A lone tyrosine lies among the leucines, alanines and charged side chains of a helical site on the FadR/GntR family transcriptional regulator from Sulfitobacter indolifex. That site was the target of a 90-residue minibinder. All structures and effects described here came from computational prediction, and none was confirmed by experiment.

Target sequence: MTSTERRRLLKQTIVARRGVEIMIAELAVAEATDAALDGVESYLKHADSDLVRTKLAHAIDLEFEKKVAWATGNPYVAALQDEAHRYFRAVWEAEKIMPHSADVRSAQHWEILASLRARDSKRAVELMTAHLDAQGLGNNPSN

Starting binder sequence: SDEIVARLAKEYASDIITVVDGTEELSDDEAYELVKFILNHMADDQSSEDKIRIAKGAIEIVKEEYKDSDNEIAKKFVKATKKFIAEEKA

A model of the two together, with the target as the first chain:
């Protein structure tokens, strides 16, 4: 498989992942308790070290998304996300690609959490979409 | 379950390999801090016993990936993961 074909597959997995994560963001706005969101916040605080941010940026993104999905309290939504993450990892592992701008991605996670606490569905969807498009493979950045 | 442990071992090994391939310099202490973060967050709902199983499975995957090279960063991660296992048994 050529490098061009692998990059095309990566984009397709990101499109699928984006669809699942938008649904999760809407559900988290509606269903995640403040206590569950405290768990997401605790994770982000632990992920904030310079070493972790710079070396594990990819893992931090997927784990943040996982924490949000579990905060919805819906195991079926978490299962759909898990499958989308496995498709993404299968291509990403073959390409050994690191995300850019670990600090920007961390800031995006904190903004998404703030939108969930504010129960602002439109803002949460905008921020999640921009976060996934920031991998350099996204579609139109506007909502 | 055994399926979850095997999947997490593969995911942990994948995270290590990504760091190894993207890193020119890393201290033993930095490798150990990354190992602790990955295993404690990826497997935060797993027992110490299952974290050890995950770590052992991941060591074998990392060793296989670099079996034909003398990668110093990979060696540091294997050493750091063995240190994690020793601490979890204590």
């Amino acid at each position: 498989m050529t490098s061009t074909e692998r990059r095309r597959l990566l984009k397709q997995t990101i499109v699928a992942r984006r669809g699942v994560e938008i649904m999760i963001a809407e559900l988290a706005v509606a269903e995640a308790t403040d206590a569950a969101l405290d768990g997401v916040e605790s994770y982000l605080k632990h992920a904030d070290s310079d070493l972790v941010r710079t070396k594990l940026a990819h893992a931090i993104d997927l784990e943040f998304e996982k924490k949000v999905a579990w905060a919805t309290g819906n195991p079926y939504v978490a299962a759909l996300q898990d499958e989308a993450h496995r498709y993404f990892r299968a291509v990403w592992e073959a390409e050994k690609i690191m995300p850019h701008s670990a600090d920007v991605r961390s800031a995006q996670h904190w903004e998404i959490l703030a939108s969930l606490r504010a129960r602002d569905s439109k803002r949460a969807v905008e921020l999640m979409t921009a976060h996934l498009d920031a991998q350099g493979l996204g579609n139109n950045p506007s909502n | 379950s055994d399926e979850i442990v095997a999947r997490l071992a593969k995911e942990y090994a994948s995270d290590i390999i990504t760091v190894v391939d993207g890193t020119e310099e890393l201290s033993d202490d930095e490798a150990y801090e990354l190992v602790k973060f990955i295993l404690n967050h990826m497997a935060d709902d797993q027992s110490s016993e299952d974290k050890i199983r995950i770590a052992k499975g991941a060591i074998e995957i990392v060793k296989e990936e670099y079996k034909d090279s003398d990668n110093e960063i990979a060696k540091k991660f294997v050493k750091a993961t063995k240190k994690f296992i020793a601490e979890e048994k204590a």

The binder's first helix ran past target residues Asp82, Arg89 and Glu93, while its second lay against Tyr43, His46 and the stretch from Leu51 to Leu56. Each design carried one binder mutation and was compared with the template, meaning the best design up to that point.

The first design changed Thr23 to Asp, in a binder loop where the threonine hydrogen-bonded to the target's Lys55. Predicted affinity was higher. The aspartate lay against Lys55 and formed a salt bridge, probably suiting the positive lysine better than a neutral hydroxyl had. This design became the template.

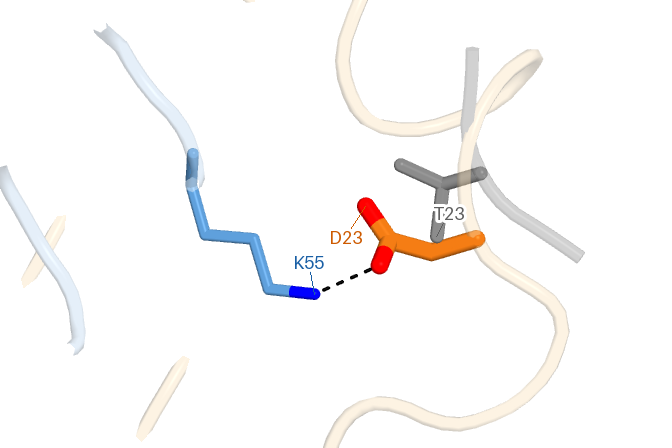
Thr23 to Asp beside Lys55, with the old side chain in gray, the new one in orange and target residues in blue. These views use one predicted model apiece and draw its polar contacts as dashes; the text counts only contacts that most of the models share.

His41, in the second helix, rested against the target's His46 and made a backbone hydrogen bond to Lys67. Mutating His41 to Leu greatly reduced predicted binding. Leucine still met His46 but the hydrogen bond was gone, and a purely hydrophobic side chain may have suited these polar neighbours poorly.

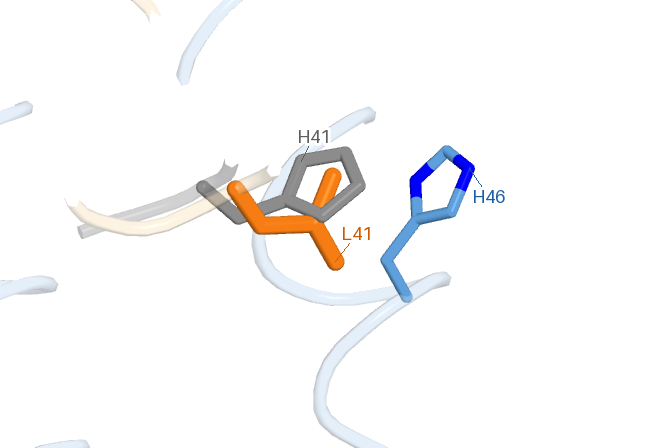
His41 to Leu, with target His46.

His41 to Asn put a small amide at the same contacts with His46 and Lys67. Predicted affinity was lower. Both interactions survived, so they did not explain the loss, though the histidine ring may have fitted the space better.

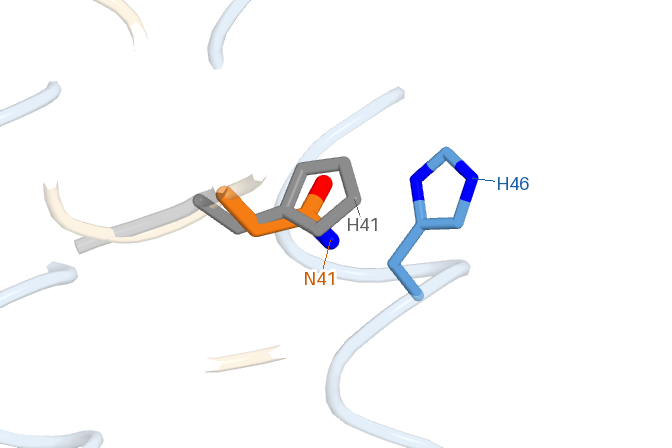
His41 to Asn, with target His46.

In the first helix, Glu11 lay along the target's Arg89 and formed a salt bridge with it. With Glu11 to Pro, predicted binding was reduced. Proline only grazed the arginine and offered no charge, and it may also have strained the helix.

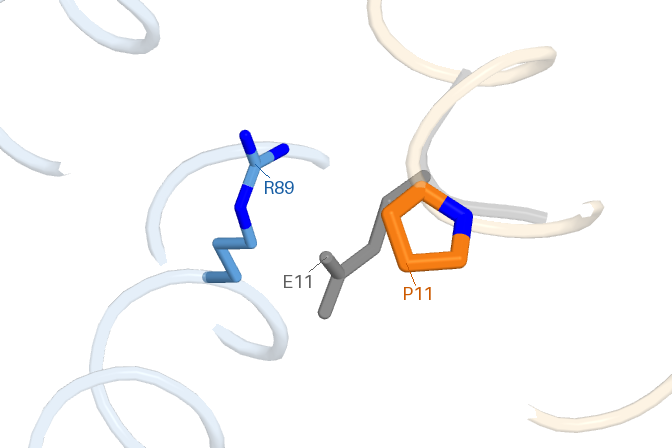
Glu11 to Pro, with target Arg89.

Phe37 to Trp enlarged a second-helix ring that nestled among the target's Tyr43, His46, Ala47, Val52 and Leu56. Predicted affinity was far lower. Tryptophan lost Leu56, while the binder's His41 parted from His46 and its Met42 from Ala59 and Glu63. New contacts elsewhere, at Lys55 and Ala59, did not compensate. The larger ring probably shifted the helix out of place.

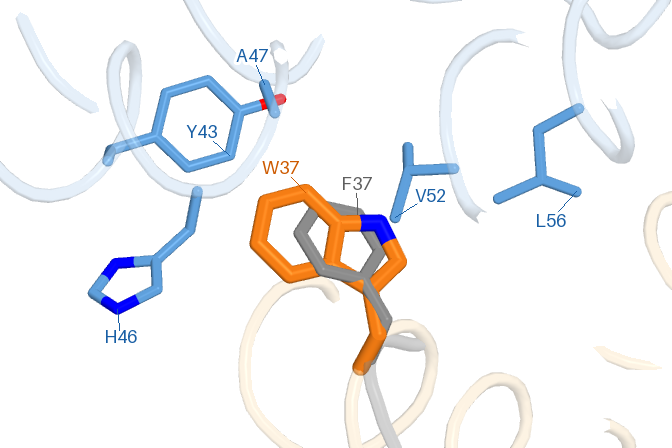
Phe37 to Trp, with target Tyr43, His46, Ala47, Val52 and Leu56.

Glu11 to Met replaced the acid paired with Arg89 by a long, neutral side chain. The design had lower predicted affinity. Methionine kept the contact but not the salt bridge, suggesting that the charge mattered. Other contacts moved too, with binder Glu24 replacing Asp23 as the partner of Lys55.

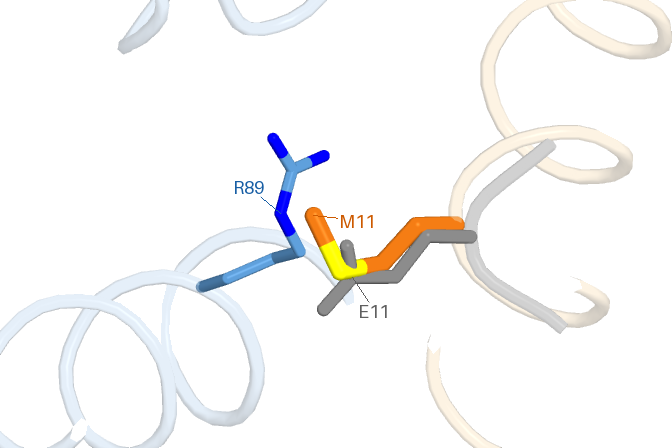
Glu11 to Met, with target Arg89.

Leu26 to Ala shortened a loop residue that only brushed the target's Leu51 and Lys55. Predicted binding was reduced. Alanine kept a faint contact with Lys55, but binder residues Val19 and Asp23 lost that lysine, and Glu24 and Glu25 engaged it instead. The leucine may have helped hold the loop in shape.

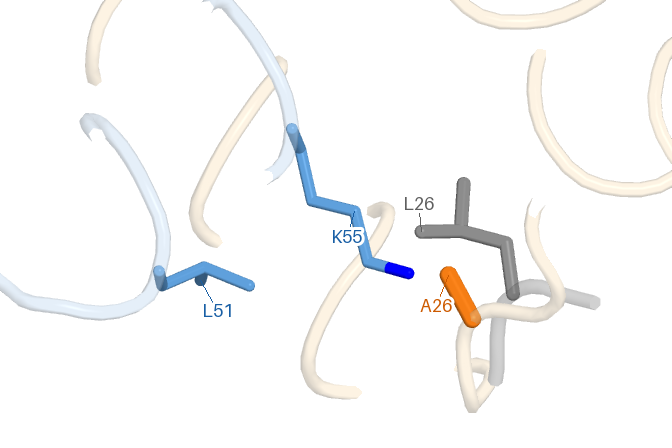
Leu26 to Ala, with target Leu51 and Lys55.

Glu11 to Val placed a short, branched side chain where the glutamate bridged to Arg89. Predicted affinity was lower. Valine scarcely reached the arginine, and binder Arg7 lost contact with target Arg86. Proline, methionine and valine had all removed the salt bridge, making that the likeliest shared cause.

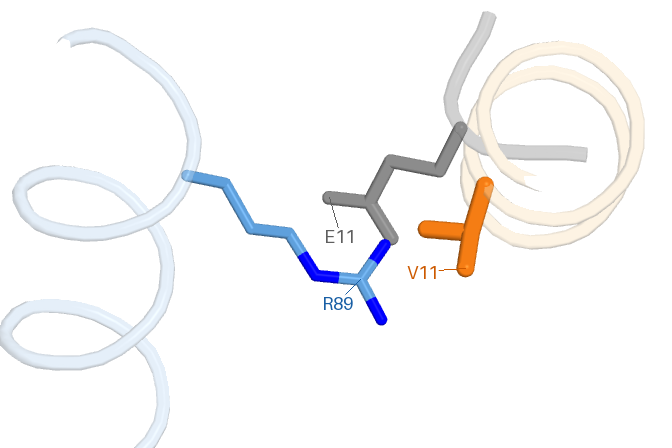
Glu11 to Val, with target Arg89.

Phe37 to Ala removed the ring from its pocket between Tyr43 and Leu56. Predicted binding was sharply reduced. The binder could not be placed reliably on the target, so no new contacts could be read. A methyl group presumably left too much of the pocket empty.

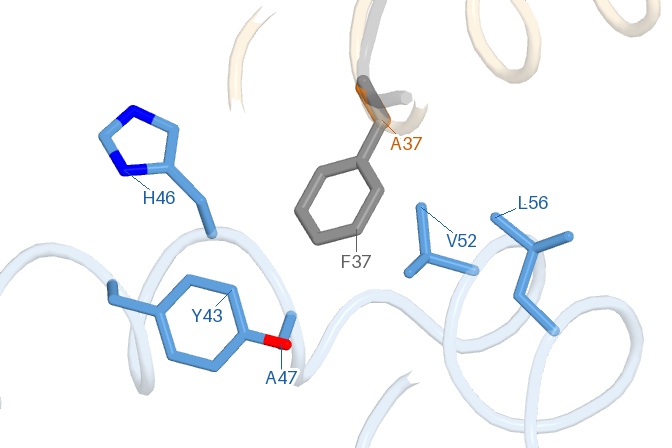
Phe37 to Ala, laid onto the earlier design's pose, with target Tyr43, His46, Ala47, Val52 and Leu56.

Glu30 of the second helix leaned on the target's Leu51. After mutation of Glu30 to Asp, predicted binding was essentially unchanged and the template was kept. The shorter acid still reached Leu51, so the extra length seemed unnecessary.

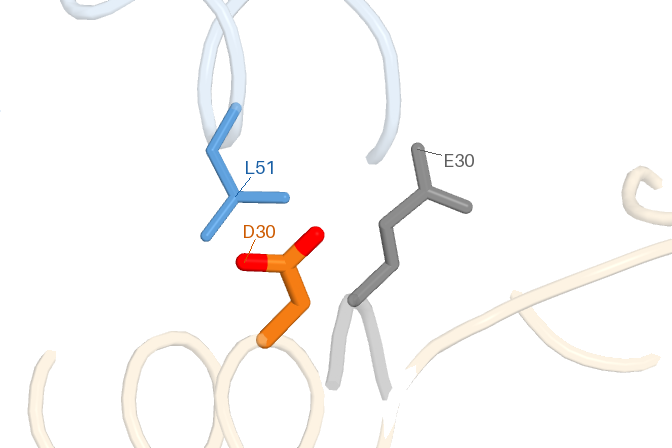
Glu30 to Asp, with target Leu51.

Phe37 to Leu offered an aliphatic side chain to the pocket where the ring met Tyr43, His46 and their nonpolar neighbours. Predicted affinity was much lower. The modelled arrangement was again too uncertain to interpret, but the result suggested that hydrophobicity alone could not replace the ring's shape.

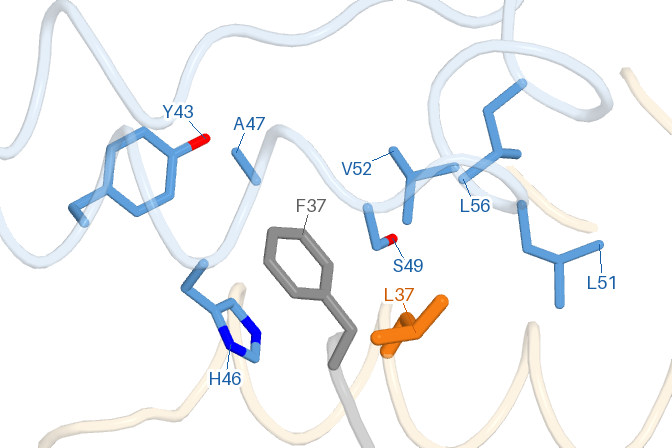
Phe37 to Leu, with target Tyr43, His46, Ala47, Ser49, Leu51, Val52 and Leu56.

Met42 to Gln changed a second-helix residue that touched the target's Ala59, Ile60 and Glu63. Predicted binding improved. Glutamine gave up Ala59 and Ile60, kept Glu63, and settled against Tyr43 with a hydrogen bond. Elsewhere, binder Phe37 gained Ile60, His41 gained Tyr43, and Asp21 formed a salt bridge with target Lys96. The amide probably suited this polar rim of the pocket, and the design became the new template.

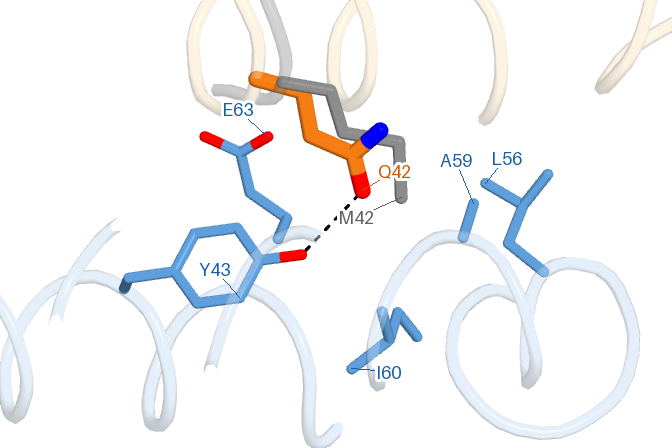
Met42 to Gln, with target Tyr43, Leu56, Ala59, Ile60 and Glu63.

Arg7, early in the first helix, formed a salt bridge with the target's Asp82. Arg7 to Ala gave far lower predicted affinity. Alanine made no lasting contact with the target, suggesting that the ion pair had anchored this end of the helix.

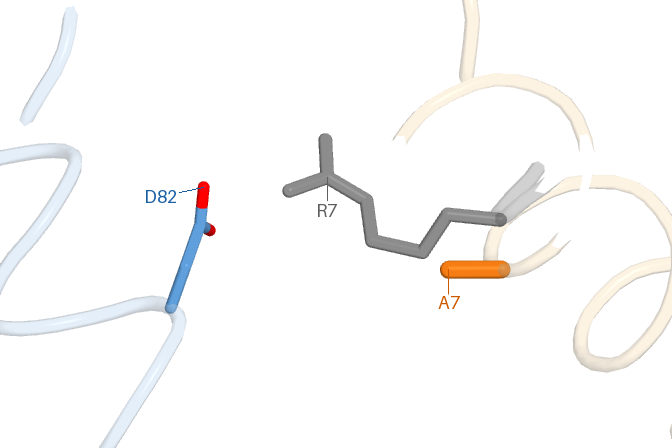
Arg7 to Ala, with target Asp82.

Ala58 to Ile added bulk in the binder's third helix, at a position with no consistent target contact. Predicted affinity was higher. Isoleucine made no such contact either, and the bridge from Asp21 to Lys96 disappeared, so the interface did not explain the gain. Better packing within the binder was one possibility. The mutation joined the template.

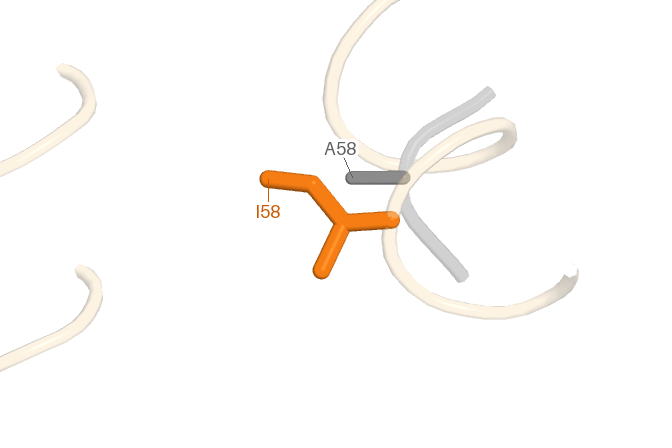
Ala58 to Ile, with no target residue close enough to be drawn.

Thr18 to Ser removed a methyl group from a first-helix residue that just skimmed the target's Trp92. Predicted binding stayed about the same, and the mutation was not kept. Serine touched Trp92 just as lightly, so the methyl had probably contributed little.

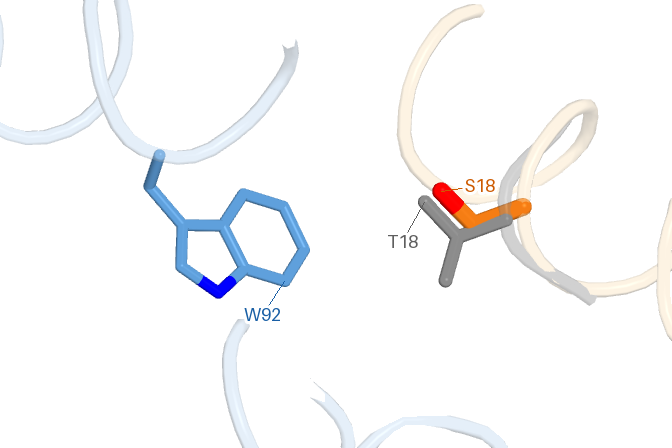
Thr18 to Ser, with target Trp92.

Phe37 to Val was made on a template whose ring now reached Ile60 as well as its earlier partners. Predicted binding was reduced. Valine touched only Val52, and His41 lost Tyr43, although contacts appeared elsewhere with Ala59, Lys67 and Lys96. The drop was milder than with alanine, leucine or tryptophan, but the templates differed, which prevented a direct ranking. All four results pointed to a pocket best matched by phenylalanine.

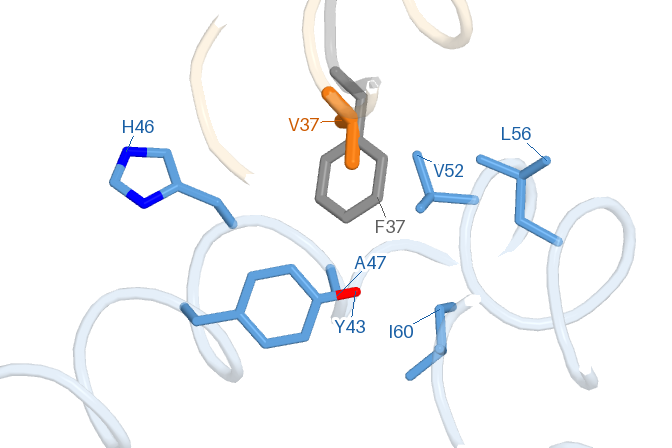
Phe37 to Val, with target Tyr43, His46, Ala47, Val52, Leu56 and Ile60.

Ser14, in the first helix, hydrogen-bonded to the target's Glu93. Ser14 to Lys left predicted affinity about level, and the template stood. Lysine formed a salt bridge with Glu93, but the cost of desolvating and ordering a long, charged side chain may have offset any benefit.

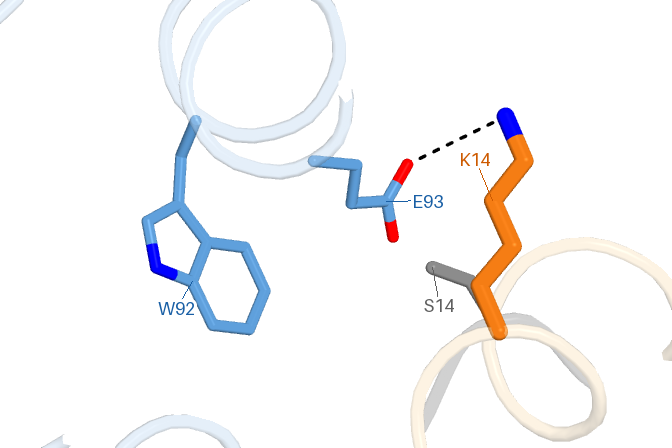
Ser14 to Lys, with target Trp92 and Glu93.

Glu33 to Thr altered a second-helix residue in only glancing contact with the target's Leu51. Predicted binding showed no clear change, and serine's neighbourly pattern of tolerated swaps extended to this position without the mutation being adopted. Threonine sat more closely against Leu51, apparently too peripheral a contact to matter.

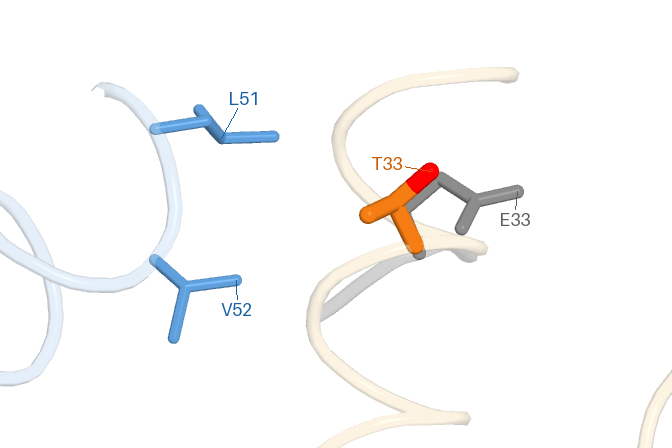
Glu33 to Thr, with target Leu51 and Val52.

The best design overall combined Thr23 to Asp, Met42 to Gln and Ala58 to Ile. Its interface was modelled with confidence, and its predicted affinity was far higher than that of the starting binder.

Final binder sequence: SDEIVARLAKEYASDIITVVDGDEELSDDEAYELVKFILNHQADDQSSEDKIRIAKGIIEIVKEEYKDSDNEIAKKFVKATKKFIAEEKA

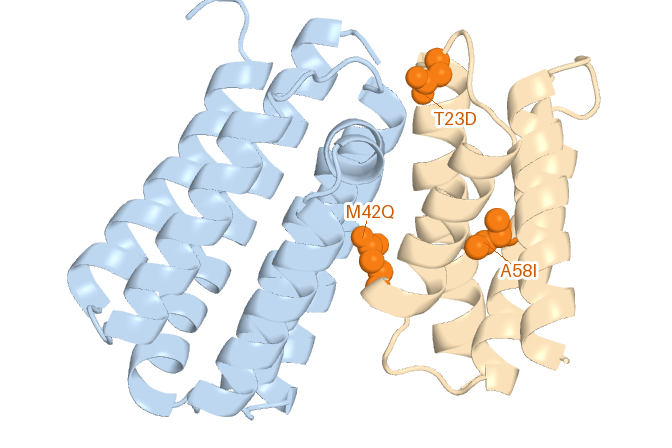
The final complex, with the target in pale blue, the binder in pale orange and side chains that differ from the start as orange spheres.

For this target, the predictions favored a nonpolar core ringed by matched polar partners. At the core, binder position 37 needed phenylalanine in the pocket of Tyr43, His46, Ala47, Val52, Leu56 and Ile60, flanked by the binder's Leu34 and Ile38, which were never varied. At the rim, histidine was preferred at 41 beside His46, and glutamine at 42 to hydrogen-bond with Tyr43. Farther out, the predictions favored arginine at 7 for Asp82, glutamate at 11 for Arg89 and aspartate at 23 for Lys55. Leucine at 26 and isoleucine at 58 did better than alanine, perhaps by supporting the binder's own structure, while positions 14, 18, 30 and 33 tolerated the substitutions tried. The changes to avoid were resizing the ring at 37, replacing His41, removing the charge at 7 or 11, and trimming Leu26.